# A nanobody against Chlamydiota CutA

A phenylalanine in a loop near the C-terminus was the landmark of this site on CutA, a divalent-cation tolerance protein from Chlamydiota. Beside it lay a short helix and, from earlier in the chain, an arginine.

Target: MSGEMIEIHWTSGSLDEARRISRYLVQERYVACAQIIPWVESIYMWDNKLETAQESKIIFKTRAENYDKIKTAIEQNCKYEVPEITWVKIDGGNKSYMDWLQASTFVEALSH

Starting nanobody (VHH): EVQLVESGGGLVQAGGSLRLSCVASGITVRIALLAWYRQPPGNERDWVATIYGDRTAYADSVKGRFTVSRDNAKNTLYLQMNSLEPEDTATYYCWDVRNLIWGQGTLVTVSS

Predicted starting complex, target first:
């Protein structure tokens, strides 16, 4: 999956958490951008009960090599024990945007 | 006003080496987010390498053969290309990623 661009989908229980972690990942250039949907309603079965939760949804655009690092950063800093951190491959896009996406991200951490 | 001027292209035999230069004005290359792209004849441009601070990233097709660097005193970005192959034939561009400014390009032709 080297060189492939992906969308990472993260669901956060807090908009403040979503903003804080997203700013870190963008500033470190582990992701090119973070799109925050500040309010989503999640409906699911948990412990045989129908549950509803109000959450924030974040979509990161980045290179596939960065998934594990981003997952770890989220897991170590988020409130949920088991957050959604899934990904899908970006199969295409307008050339100028895809160029920017690729040039804006790095795998290795900043030295300082 | 940002300007980027590439030079150093030419005709080289397979297995040879070439160093490209990108002289910048209107930005400081020490702190800039800069990339090399190449456009093979009849094809869309492809990402080659990015440099930002002490971080570099390379396309899989050039890893181990190409090295991006800069000379801060000359405000110049370099691309050292070793072990050149005919598929490296392209017009090479430098790109100021933040300002979305492209250079005019320098043609590299690798003969078999």
């Amino acid at each position: 999956m080297s060189g492939e661009m992906i969308e990472i989908h993260w669901t956060s229980g807090s908009l403040d958490e979503a903003r804080r972690i997203s700013r870190y990942l963008v500033q470190e250039r582990y992701v090119a951008c973070a799109q925050i949907i500040p309010w989503v309603e999640s409906i699911y079965m948990w412990d045989n009960k129908l549950e509803t939760a109000q959450e924030s949804k974040i979509i990161f655009k980045t290179r596939a090599e960065n998934y594990d690092k981003i997952k770890t950063a989220i897991e170590q800093n988020c409130k949920y024990e088991v957050p959604e951190i899934t990904w899908v491959k970006i199969d295409g896009g307008n050339k100028s945007y895809m160029d920017w996406l690729q040039a804006s991200t790095f795998v290795e951490a900043l030295s300082h | 006003e940002v300007q980027l001027v590439e030079s150093g292209g030419g005709l080289v035999q397979a297995g040879g080496s070439l160093r490209l230069s990108c002289v910048a004005s209107g930005i400081t290359v020490r702190i800039a987010l800069l990339a090399w792209y190449r456009q093979p004849p009849g094809n869309e441009r492809d990402w080659v390498a990015t440099i930002y601070g002490d971080r570099t990233a390379y396309a899989d097709s050039v890893k181990g053969r190409f090295t991006v660097s800069r000379d801060n005193a000359k405000n110049t970005l370099y691309l050292q290309m070793n072990s050149l192959e005919p598929e490296d034939t392209a017009t090479y561009y430098c790109w100021d990623v933040r300002n979305l400014i492209w250079g005019q390009g320098t043609l590299v032709t690798v003969s078999s």

All structures and binding outcomes here were predicted, and none was measured. Numbering runs sequentially along each chain, without an antibody scheme. At each step, a script made substitutions in the parent, the best design up to that point.

## A35L

The A35L variant was predicted to bind far more weakly than the parent. Ala35, in CDR1, only grazed target Ala103, and with leucine no reliable complex emerged. There may have been too little room for a larger side chain.

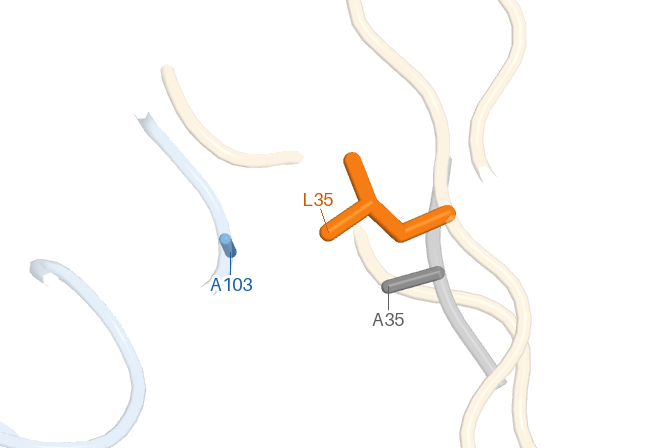
A35L near target Ala103, with the old side chain gray, the new one orange and target residues blue. These views use one predicted model apiece and draw its polar contacts as dashes; the text counts only contacts that most of the models share.

## A57I

Our model estimated that A57I greatly boosted binding. In CDR2, Ala57 had touched only target Phe106, whereas isoleucine also reached Arg63 and Val107. The branched hydrocarbon probably filled space that a methyl group left empty. The variant became the parent.

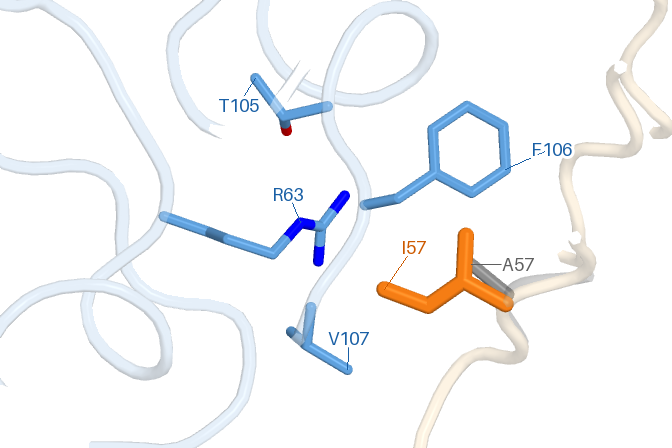
A57I with target Arg63, Thr105, Phe106 and Val107.

## R98E

With R98E, predicted binding went up. Arg98, in CDR3, had sat close to the equally positive target Arg29, and glutamate formed a salt bridge there instead. Turning repulsion into attraction plausibly explained the gain, even though binder Arg55 now lay near Arg29. Glu98 was carried forward.

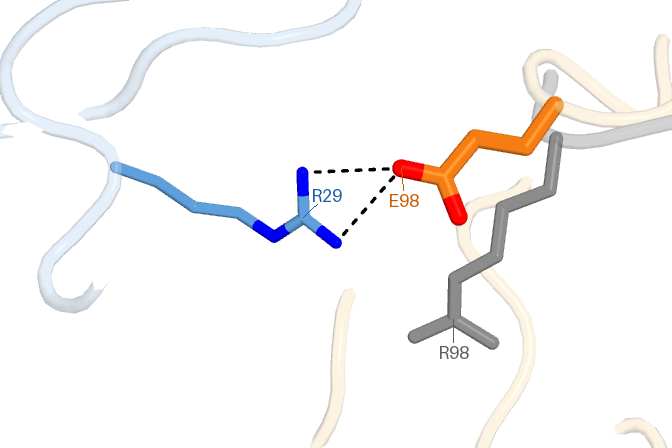
R98E with target Arg29.

## L33Y

After L33Y, the binder likely bound far more loosely. Leu33, in CDR1, had rested against target Ser104 and Phe106, but the tyrosine variant had no dependable docked structure. The ring may have been too bulky, and leucine stayed.

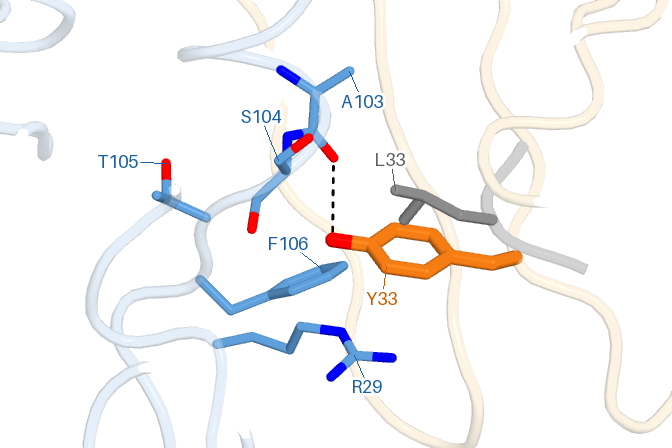
L33Y with target Arg29, Ala103, Ser104, Thr105 and Phe106.

## L33P

Once L33P was made, the modelled grip was much looser than the parent's. Proline lost leucine's contacts with target Ser104 and Phe106 and merely brushed Arg29. Binder Tyr52 gained a hydrogen bond to Arg29 and binder Asp54 met target Ser111, but neither apparently made up for the missing packing.

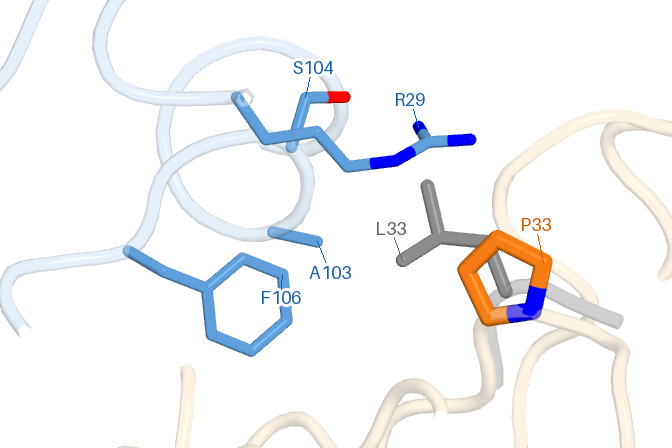
L33P with target Arg29, Ala103, Ser104 and Phe106.

## R55P

When we introduced R55P, we saw looser predicted binding. Arg55, in CDR2, had hydrogen-bonded to the backbone of target Glu28 and Glu108 while lying against Phe106 and Leu110. Proline kept that packing and removed the positive charge near Arg29, but it could not donate hydrogen bonds. Their loss probably outweighed any relief, and arginine remained.

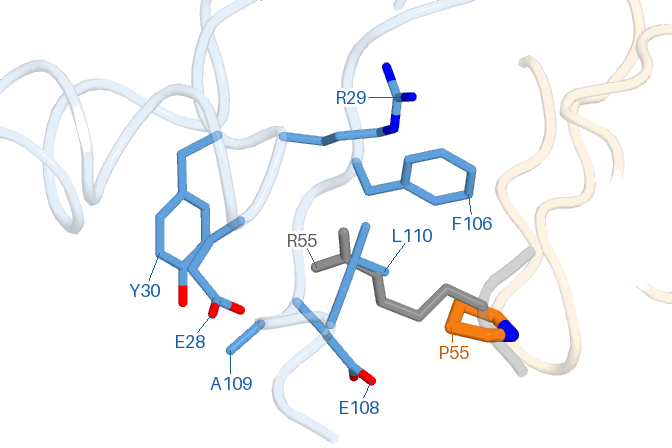
R55P with target Glu28, Arg29, Tyr30, Phe106, Glu108, Ala109 and Leu110.

## I51M

The I51M variant was expected to bind on par with the parent. Both side chains at this CDR2 position made only glancing contact with target Phe106, so little seemed to be at stake. Binder Arg55 no longer lay near target Arg29, without evident benefit. Ile51 was retained.

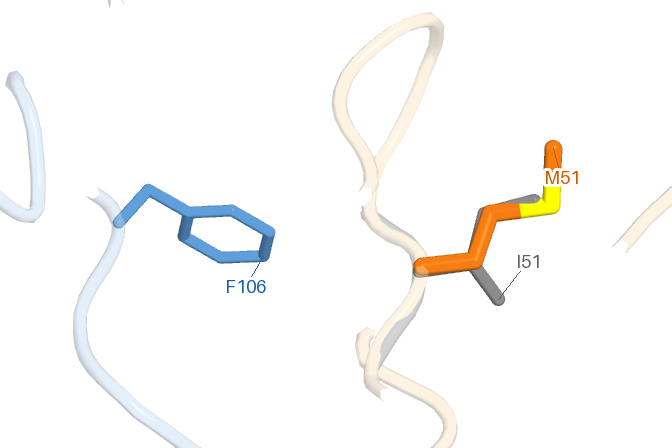
I51M near target Phe106.

## Y52E and L100W

Our model estimated that Y52E and L100W together strengthened binding. In CDR2, Tyr52 had leaned on target Arg29 and Phe106; glutamate kept the Phe106 contact and formed a salt bridge with Arg29. In CDR3, Leu100 had no lasting partner, while the larger tryptophan reached the target's Ser96 and Trp100.

Elsewhere, binder Arg55 settled against Arg29, and binder Thr50 lost a hydrogen bond to the backbone of target Ala103. Either substitution could have supplied the gain, and both entered the parent.

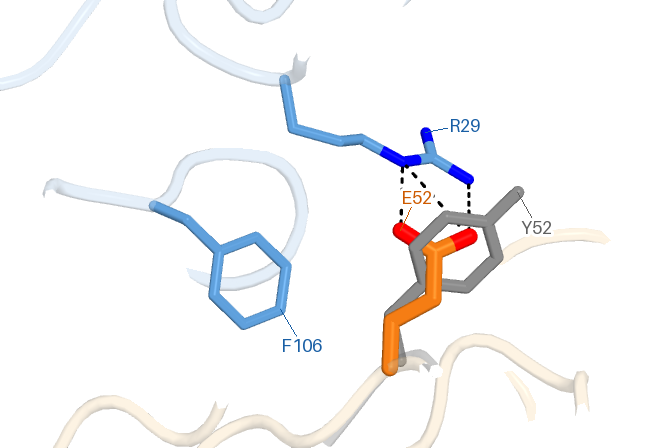
Y52E with target Arg29 and Phe106.

## V97P and W100Y

With V97P and W100Y, predicted binding went down. Proline, like valine, touched target Ala103. Tyrosine kept contact with target Ser96 and added a hydrogen bond to it, but no longer met the target's Trp100. Lost aromatic packing or a stiffer CDR3 could have been responsible, and the pair was dropped.

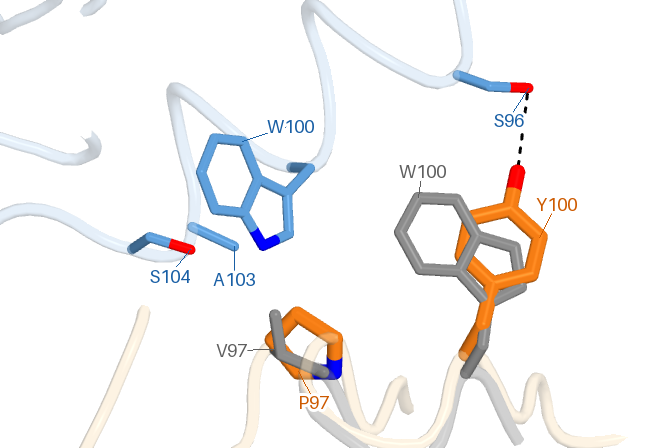
V97P and W100Y with target Ser96, Trp100, Ala103 and Ser104.

## L33W and I51Y

After L33W and I51Y, the binder likely held on far more weakly. Trp33 traded leucine's contact with target Phe106 for Arg29, Ala103 and Ser104, hydrogen-bonding to the Ala103 backbone. Tyr51, like isoleucine, hardly reached Phe106. Binder Glu98 lost its salt bridge, and binder Glu44 left target Lys95. The added bulk may have shifted the interface, though neither substitution could be blamed alone.

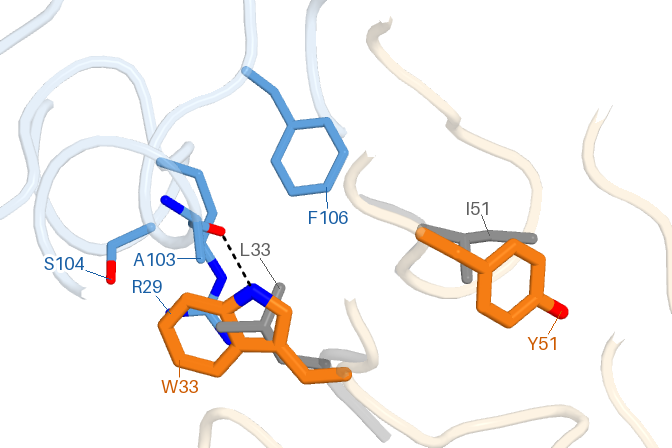
L33W and I51Y with target Arg29, Ala103, Ser104 and Phe106.

## E98D

Once E98D was made, the computed grip was about as tight as the parent's. The shorter aspartate still formed the salt bridge with target Arg29, which binder Leu33 and Glu52 now also touched. Charge seemed to matter more than length here. The parent kept Glu98.

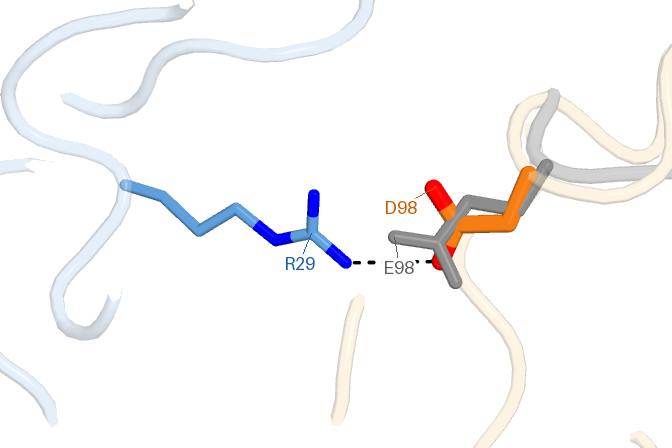
E98D with target Arg29.

## V97M and W100L

Introducing V97M and W100L gave looser predicted binding. Methionine preserved valine's contact with target Ala103, but leucine gave up the packing on the target's Ser96 and Trp100. In the framework, Tyr37 and Arg45 lost their hydrogen bonds to target Asp99 and Lys95, respectively, while Asp46 paired with Lys95 but approached the like-charged Asp99. The result fitted a role for tryptophan at binder position 100 without isolating it.

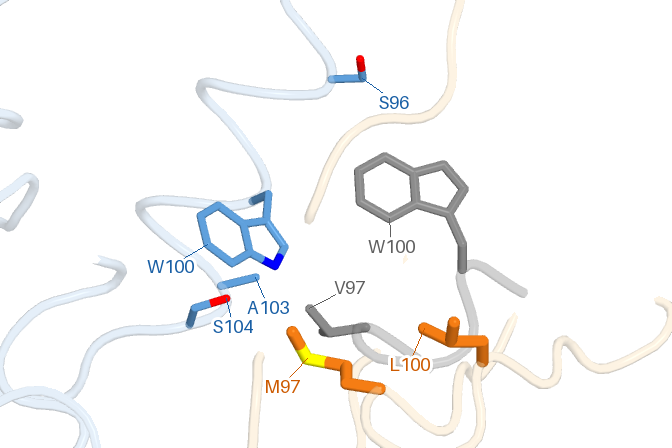
V97M and W100L with target Ser96, Trp100, Ala103 and Ser104.

## T50I

The T50I variant was predicted to bind more weakly than the parent. Threonine and isoleucine both packed against target Ala103 and Phe106 from CDR2, and framework Trp47 gained contact with target Arg63. These contacts did not explain the decline. Thr50 stayed.

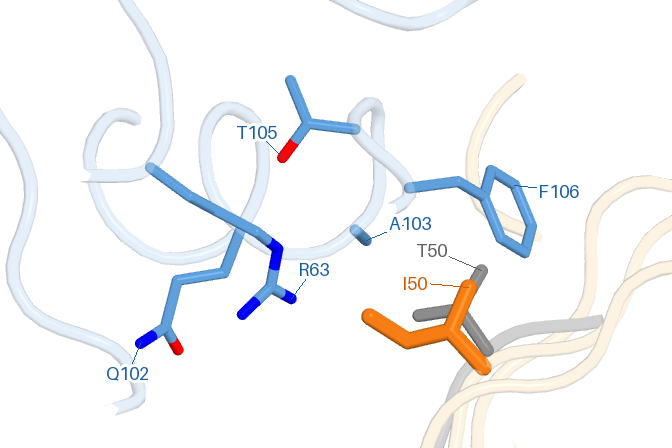
T50I with target Arg63, Gln102, Ala103, Thr105 and Phe106.

## W95K

Our model estimated that W95K diminished binding. Trp95, in CDR3, had covered the target's Asp99, Trp100 and Ala103, whereas lysine found no stable partner, not even the acidic Asp99. Binder Tyr37 lost its hydrogen bond to Asp99, Ile57 left target Val107, and the binder's Trp100 left target Ser96. The broad ring probably helped seat the whole binder against the helix, and it was retained.

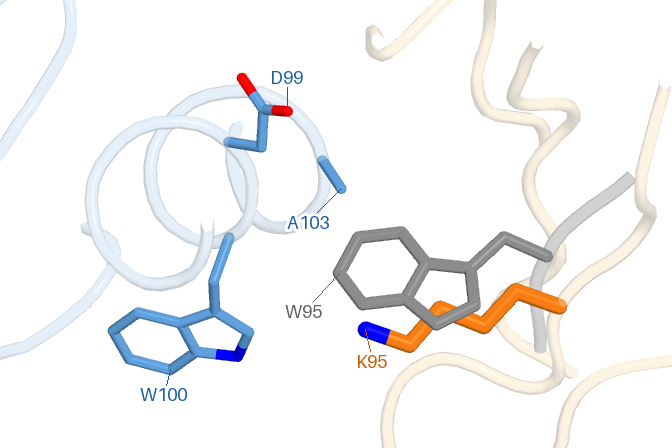
W95K with target Asp99, Trp100 and Ala103.

## E52I

With E52I, predicted binding stayed put. Isoleucine replaced the salt bridge to target Arg29 with packing and kept the Phe106 contact, while binder Arg55 moved away from Arg29. This salt bridge therefore seemed replaceable, hinting that L100W had contributed to the earlier paired gain. Glu52 remained.

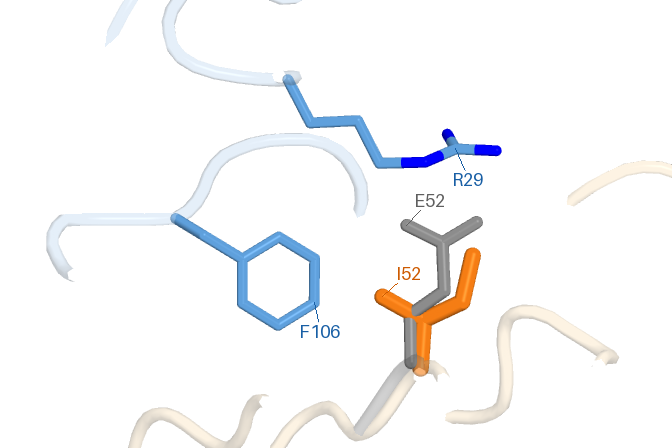
E52I with target Arg29 and Phe106.

## D54N

After D54N, the binder likely bound as before. Aspartate and asparagine each just skimmed target Ser111 from CDR2, so the charge at this peripheral position appeared unimportant. The parent was unchanged.

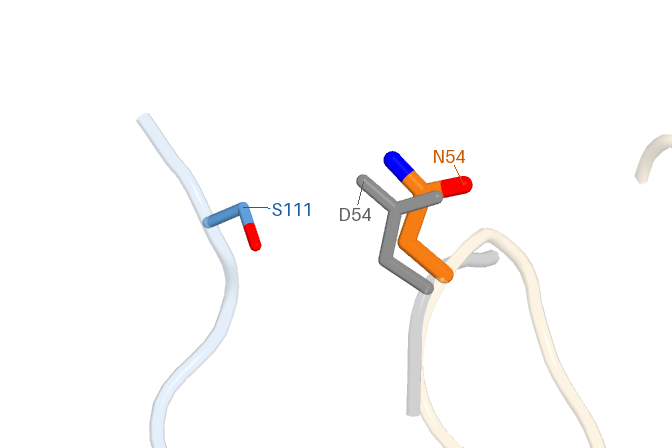
D54N near target Ser111.

## L33Y in the updated parent

Once L33Y was made alongside Glu52 and the binder's Trp100, the modelled grip was far looser than the parent's. This time tyrosine had a defined position: it kept leucine's contact with target Phe106, added Arg29 and Ser104, and hydrogen-bonded to the backbone of Ala103 and Ser104. The richer contacts did not account for the loss. Taken with the other variants, it suggested a space suited to leucine's size and shape.

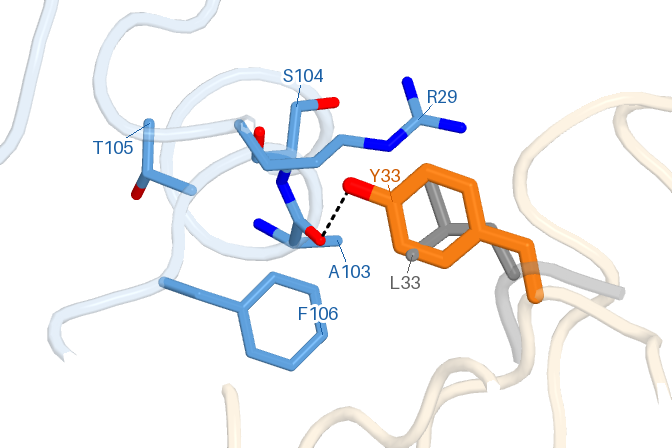
L33Y with target Arg29, Ala103, Ser104, Thr105 and Phe106.

## D54T and R55V

When we introduced D54T and R55V, predicted binding loosened. Thr54 lost aspartate's faint contact with target Ser111. Val55 touched target Phe106, Glu108 and Leu110, but lacked arginine's backbone hydrogen bonds and its packing on Arg29 and Ala109. The resemblance to R55P pointed toward position 55, although the substitutions were not separated. Neither was kept.

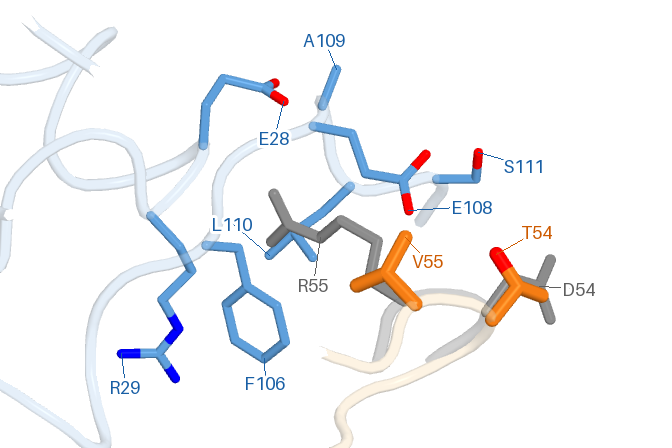
R55V and D54T with target Glu28, Arg29, Phe106, Glu108, Ala109, Leu110 and Ser111.

## The resulting design

The best design carried Y52E, A57I, R98E and L100W. It was predicted to bind far better than the starting nanobody, with a confidently modelled interface.

Final sequence: EVQLVESGGGLVQAGGSLRLSCVASGITVRIALLAWYRQPPGNERDWVATIEGDRTIYADSVKGRFTVSRDNAKNTLYLQMNSLEPEDTATYYCWDVENWIWGQGTLVTVSS

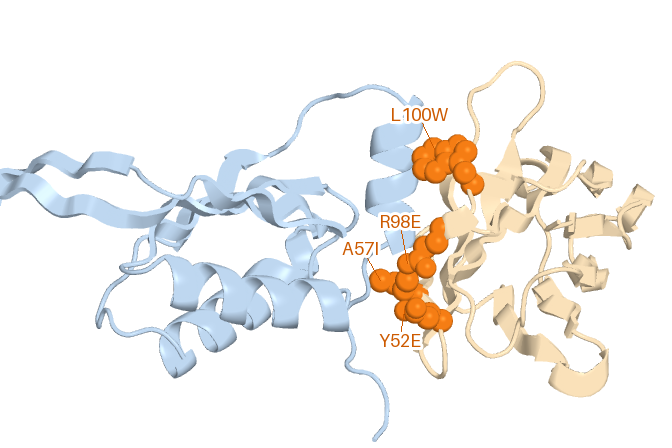
The final complex, with the target pale blue, the binder pale orange and side chains that differ from the start as orange spheres.

## What this target wanted

The predictions favored close packing around target Phe106, with leucine at binder position 33, threonine at 50 and a branched hydrophobic residue, isoleucine, at 57. Near target Arg29 they favored either acid at binder position 98, while 52 accepted glutamate or isoleucine. Arginine was preferred at binder position 55, probably for its long reach to the target backbone.

Along the target helix, the models favored tryptophan at binder position 95 and, on evidence from paired substitutions only, tryptophan at 100 with valine at 97. Framework Tyr37 and Arg45 supplied hydrogen bonds there but were never varied. Binder positions 51 and 54 tolerated conservative changes.

The predictions argued against aromatics or proline at binder position 33, more bulk at 35 or 50, a positive charge at 98, and giving up Arg55 or Trp95. Extra contacts alone did not guarantee better predicted binding.